Interviewer: The target is a bacterial alpha/beta hydrolase of the tannase/feruloyl esterase family.

Target sequence: MQFWRDTVAQVGPLMASDNPNLATFRDHGGKVVMWHGFADQLIVPQGTIDYYDAVTQALGGGYAQTQQFARLFMAPGVGHCGGGSGPQPQALFDAVVNWVEHGVAPDRILASKAVAGGTQTRPLCPYPALAHWTGVGSTDDAANFVCN

Starting binder: DEEEQVQVRGYVKTKDGRFAAFWFLINLEAAEPSGVIILALPPKKDPKNLPRIQLSEKNLKDPKKRKRIEKAARKIFKEQFGLKDVEIEFEPAN

In silico complex, binder last:
Amino acid sequence: MQFWRDTVAQVGPLMASDNPNLATFRDHGGKVVMWHGFADQLIVPQGTIDYYDAVTQALGGGYAQTQQFARLFMAPGVGHCGGGSGPQPQALFDAVVNWVEHGVAPDRILASKAVAGGTQTRPLCPYPALAHWTGVGSTDDAANFVCN
Amino acid sequence: DEEEQVQVRGYVKTKDGRFAAFWFLINLEAAEPSGVIILALPPKKDPKNLPRIQLSEKNLKDPKKRKRIEKAARKIFKEQFGLKDVEIEFEPAN
């Protein structure tokens, strides 16, 4: 119980004392998925990126090492898609559970939003990779994007 | 100014016995998350562990705001993460 409460206290901007040292959590086999979305803006807020970078700096070994247990999923590189909130991530909980229990790290997270005539889908890519439209096909279809 | 944005952290137990810690940044007007962090550990049996949401003492003691936060969180659990029948207990954040 106390370990979980300590872990919860270490994450998120609510933790003004921000401790980026997740080594104990990692060493217990822990996994983290992170997402920060478009509100009325088309860019993932820099604060979440700064936290991920602080975690990486504290642990050492660069993004490749951090991605072994923690992944931040970035919004697509194309513009805002209509009014209101942007596409929402699907199955974040299932992704982290599959990672922890089966060792399958999520290489992308699908995001979706209802639009006129159907569903918009976009891939979210593990930072520092970003989703890039191939230039061909609909920007409402995640299949037309690559992570790099 | 941004009273519709609320940070919520805690942990939850799903019906199938999985535990996760979470942090949500919630847009209360839209009842949608603006940010999500989910942390999981390998499964471990602990019959004393119950899912909990941590709120500030201010929010715990404000019944109107607490109701709005809970409603938004339960909607997010259902709509965005596929979590149904989530048992939640509220406790103060430190």

Designer: Every structure and outcome here is computed, with nothing measured in an experiment.

Interviewer: What's the likely effect of A40D on the binder?

Designer: Likely a large loss in binding. In the binder's third strand, A40 pairs its backbone with target K31 and rests against V96. With aspartate, no reliable pose emerges, perhaps because a charge suits that nonpolar spot poorly.

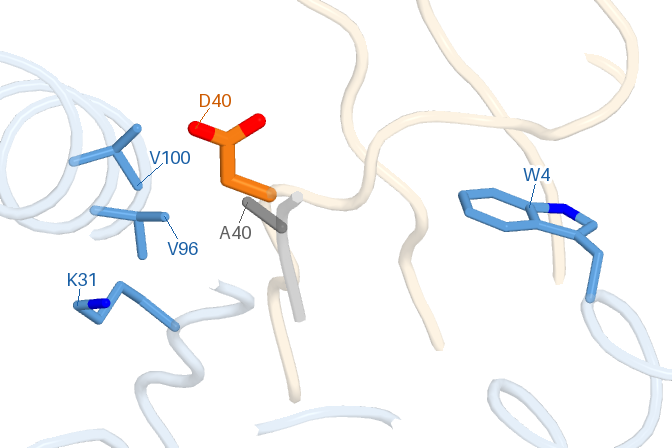
A40D near target K31, V96 and V100, with the old side chain gray, the new one orange and target residues blue. Dashes in these pictures mark polar contacts in a single prediction; a bond that most other predictions lack is treated as absent in the text.

Interviewer: Is N27D+I38W going to bind worse?

Designer: No, better, by prediction, and it becomes the incumbent. Binder position 27 makes no lasting contact either way. W38 keeps the backbone bond to target V33 and the packing against L92 and F93, and adds packing against V33 and V96. The larger ring plausibly covers this hydrophobic patch more fully, though this design alone cannot separate the swaps.

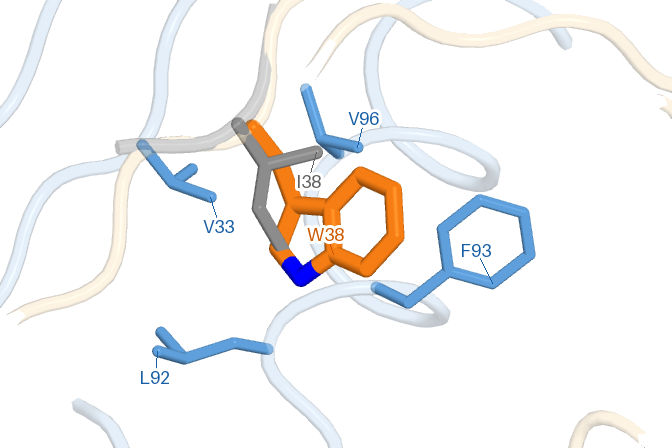
I38W beside target V33, L92, F93 and V96.

Interviewer: After G10L+L25H, does binding go down?

Designer: Yes, predicted binding drops sharply. G10, in the binder's first strand, only grazes target V8, and L25, in the second, only grazes target H36. No dependable pose remains, which such faint contacts don't explain. Either swap might disturb the binder's own sheet.

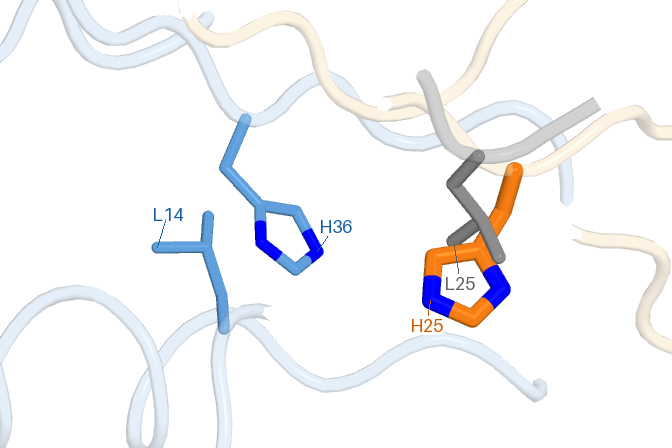
L25H near target L14 and H36.

Interviewer: Suppose I introduce W38I. What happens to binding?

Designer: Predicted binding decreases. Isoleucine keeps the backbone bond and still meets target L92 and F93, but loses the packing against V33 and V96. Since binder D27 stays, this isolates the tryptophan as a contributor.

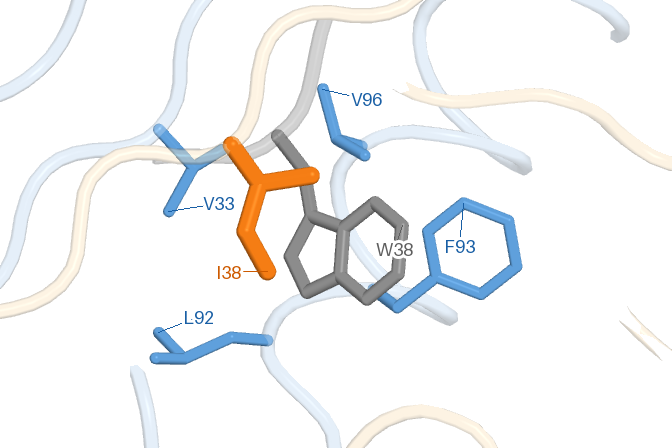
W38I beside target V33, L92, F93 and V96.

Interviewer: Does V36Y+L39Y cost us anything?

Designer: Yes, much of the modelled binding is lost. Both sit in the third strand. Y36 keeps its contacts and adds target P89, but Y39 loses target F25 and the binder shifts. The rings may be too bulky, though neither can be blamed alone.

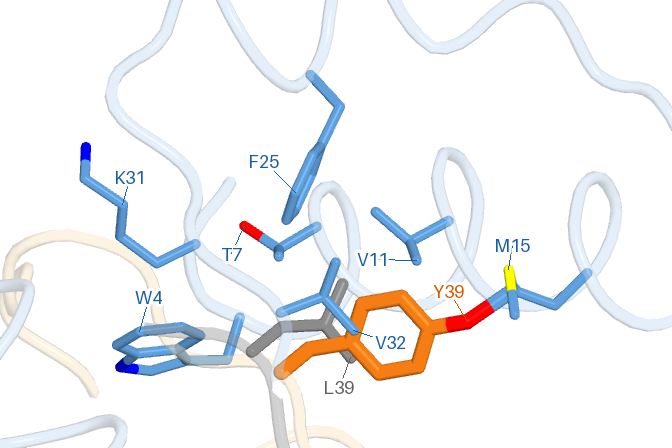
L39Y among target V11, F25 and V32.

Interviewer: Would S34P make the binder better?

Designer: Probably not; it looks far worse. The backbone of binder S34 hydrogen-bonds to that of target G37. Proline lacks an amide hydrogen and restricts the backbone, which may be why no convincing pose survives.

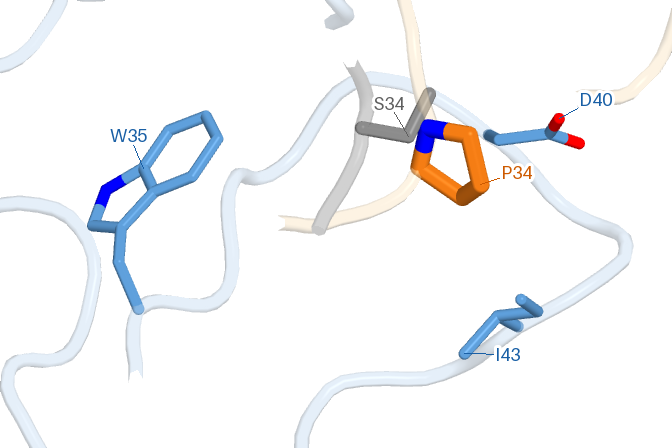
S34P near target W35, D40 and I43.

Interviewer: What's the likely effect of L39F+K45Y?

Designer: Likely a heavy loss in binding. F39 keeps target V32 but loses V11 and F25 as the pose moves. Y45, in a binder loop, merely brushes target M1 and W4. I suspect a ring fits poorly at 39, although again it comes with another swap.

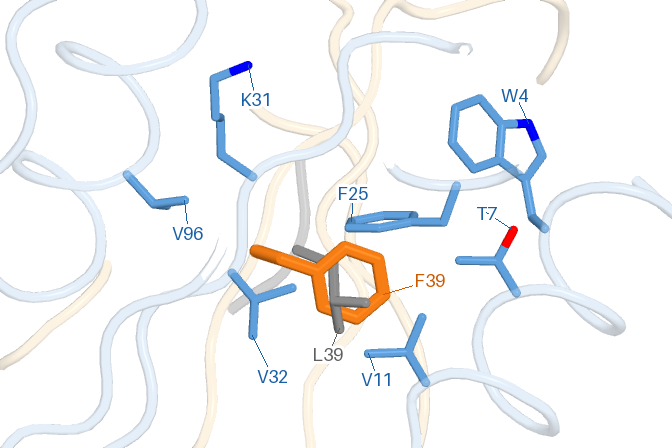
L39F among target V11, F25 and V32.

Interviewer: Is R9M+E91F going to bind worse?

Designer: Yes, it is predicted to. Binder M9 lies against target V8 as arginine does, while loop position 91 loses a faint touch on target R5. Binder R18 also moves its salt bridge from target E101 to D94. These contacts give no clear cause.

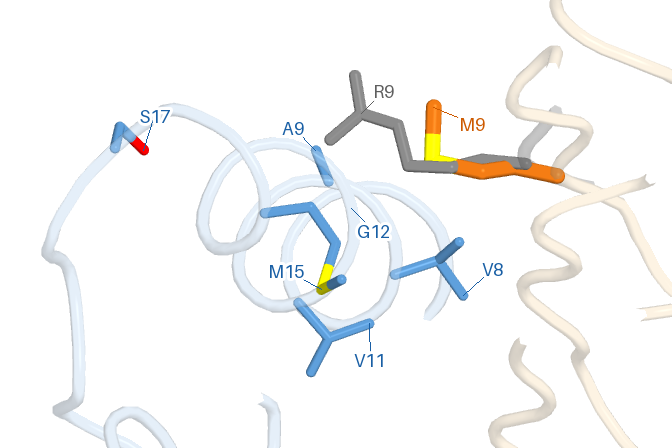
R9M near target V8, A9 and V11.

Interviewer: With I37Y, does binding go down?

Designer: Yes, steeply, in the prediction. Binder I37 nestles against target V11 and M34. Tyrosine keeps M34 but trades V11 for L14, and the binder is displaced, suggesting that the longer, more polar side chain doesn't fit the same space.

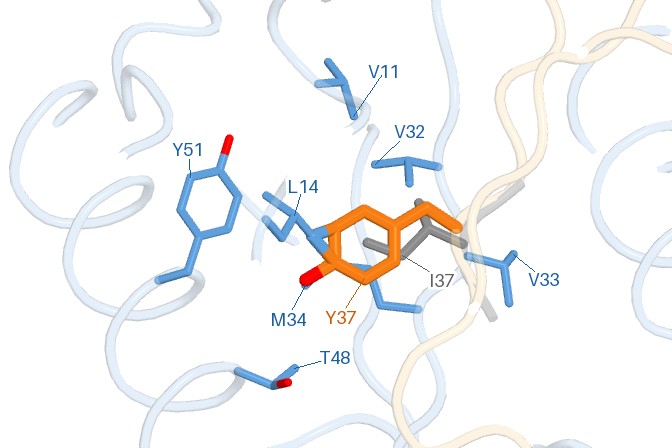
I37Y among target V11, L14 and M34.

Interviewer: Say I introduce W23F+W38I. What happens?

Designer: Computed binding decreases greatly. W23, in the binder's second strand, covers target G12, P13 and L14, whereas phenylalanine just skims M15. I38 again gives up packing against target V33 and V96, and the pose shifts. Shrinking both side chains probably removes useful hydrophobic contact.

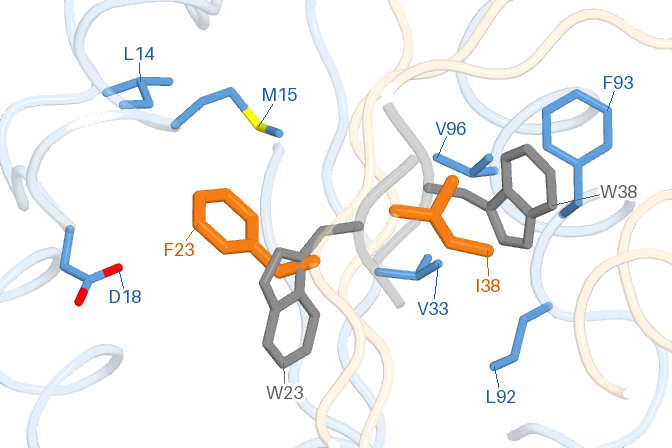
W23F and W38I with target L14, M15, V33, L92, F93 and V96.

Interviewer: Does L39A cost us anything?

Designer: No, it gains predicted binding and joins N27D+I38W in the incumbent. Alanine keeps target F25 while letting go of V11 and V32. The binder resettles, bringing its K13 against target F3 and its L55 against target T48 and Y51. A small side chain here seems to permit a better overall fit despite the local losses.

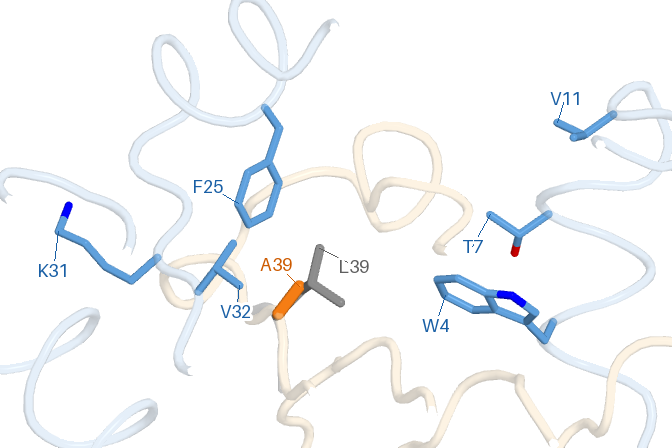
L39A among target V11, F25 and V32.

Interviewer: Would W38I+E87K improve on that?

Designer: Probably not; it looks much worse. In this pose either residue at 38 meets target L92 and F93, so those contacts explain little. In the fourth strand, K87 reverses the charge and loses glutamate's contact with target F3. Binder K13 leaves F3 too as the pose shifts. Either swap could be responsible.

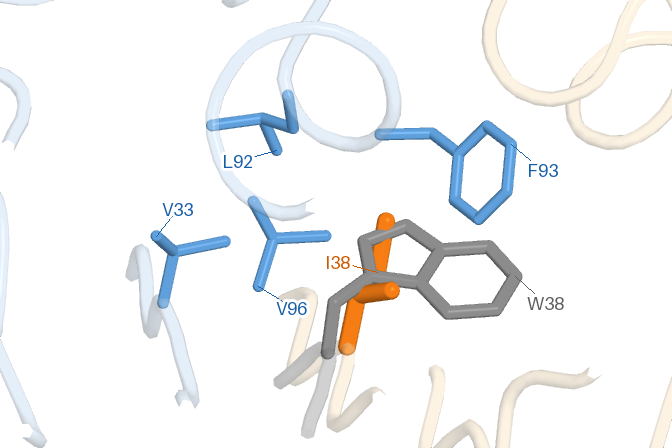
W38I near target V33, L92, F93 and V96.

Interviewer: What's the likely effect of L41D+L55A?

Designer: Likely a major loss in binding. Binder L41 leans on target F25 and H28, whereas aspartate only brushes G29, G30 and V100. In the binder's loop, A55 no longer reaches target T48 and Y51. The pose moves, plausibly because hydrophobic anchors are gone.

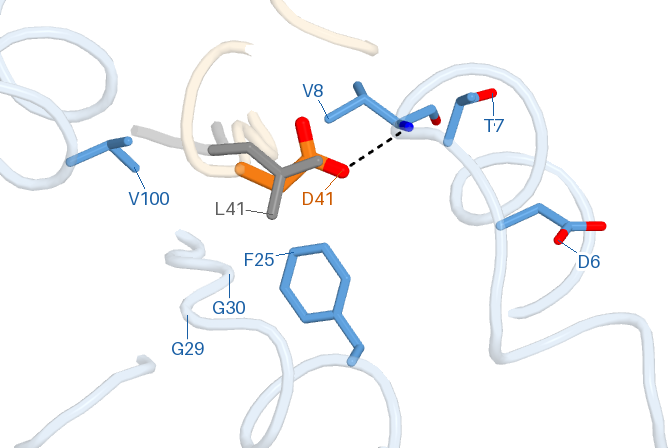
L41D near target F25, G29, G30 and V100.

Interviewer: Is P47S+L55F going to bind worse?

Designer: Yes, worse, as modelled. S47 loses proline's faint touch on target T7, and F55 loses target T48 and Y51. The binder shifts, and its N49 stops hydrogen-bonding to target H28. Either swap might reshape this loop.

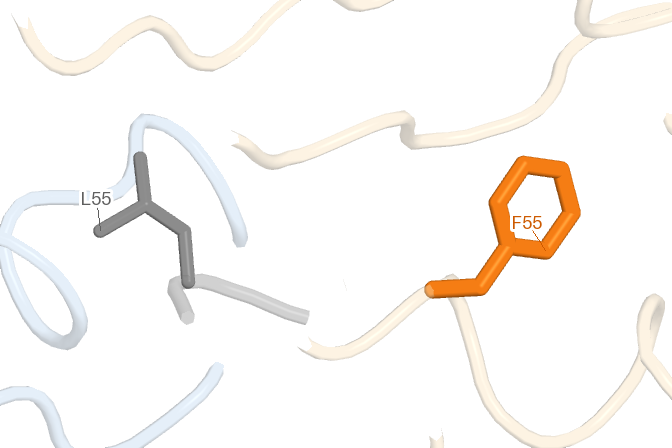
L55F, with the old binder laid onto the new pose and no target residue close enough to draw.

Interviewer: After S34T+Q54M, does binding go down?

Designer: Yes, it is expected to. T34 preserves the hydrogen bonds to target H36 and G37, and loop residue M54 loses only glancing contact with target A16 and S17. The contacts leave this decline unexplained.

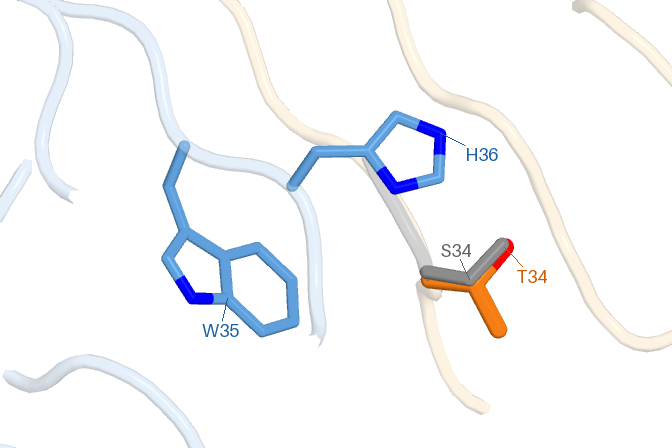
S34T beside target W35 and H36.

Interviewer: If I introduce V36P, what happens to binding?

Designer: It decreases sharply in the prediction. Binder V36 pairs its backbone with target W35 and sits against W35 and L92. Proline cannot donate a backbone hydrogen bond, which probably breaks the strand pairing, and the binder adopts a different pose.

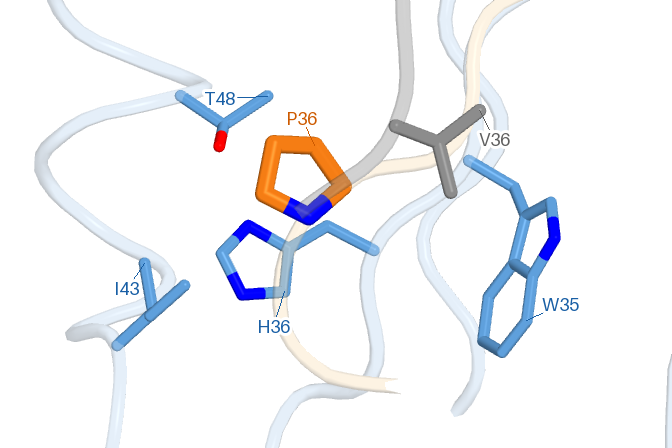
V36P near target W35, H36 and T48, with the old binder laid onto the new pose.

Interviewer: Which design comes out best overall?

Designer: The one carrying N27D+I38W+L39A. It is predicted to bind far better than the start, with a confidently modelled interface.

Final binder: DEEEQVQVRGYVKTKDGRFAAFWFLIDLEAAEPSGVIWAALPPKKDPKNLPRIQLSEKNLKDPKKRKRIEKAARKIFKEQFGLKDVEIEFEPAN

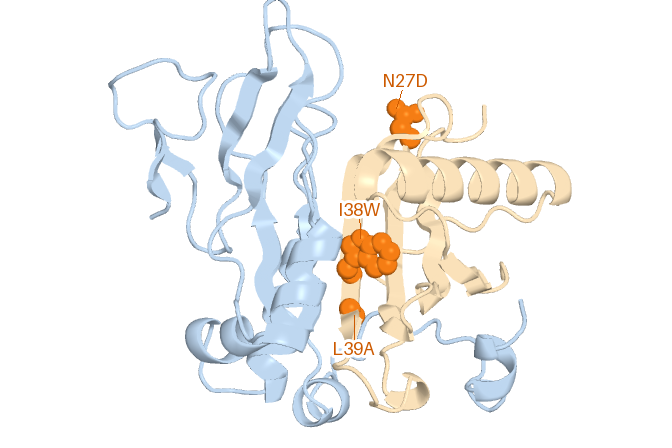
The whole final complex, with the target pale blue, the binder pale orange and side chains that differ from the start as orange spheres.

Interviewer: So what does this target want from a binder?

Designer: The predictions favor a strand that pairs with the target's own, with binder positions 34, 36, 38 and 40 bonding to the backbone of target G37, W35, V33 and K31. Along it, they prefer tryptophan at 38 over target L92 and F93, isoleucine at 37 against target M34, and alanine at 39 and 40, facing target F25 and V96 respectively. Binder V36, W23, L41 and L55 also look worth keeping, though the evidence for their side chains comes mostly from paired swaps.

They disfavor proline at 34 or 36, aspartate at 40, tyrosine at 37, and probably aspartate at 41 and rings at 39. Size has to suit each position: the predictions reward a larger side chain at 38 and a smaller one right beside it.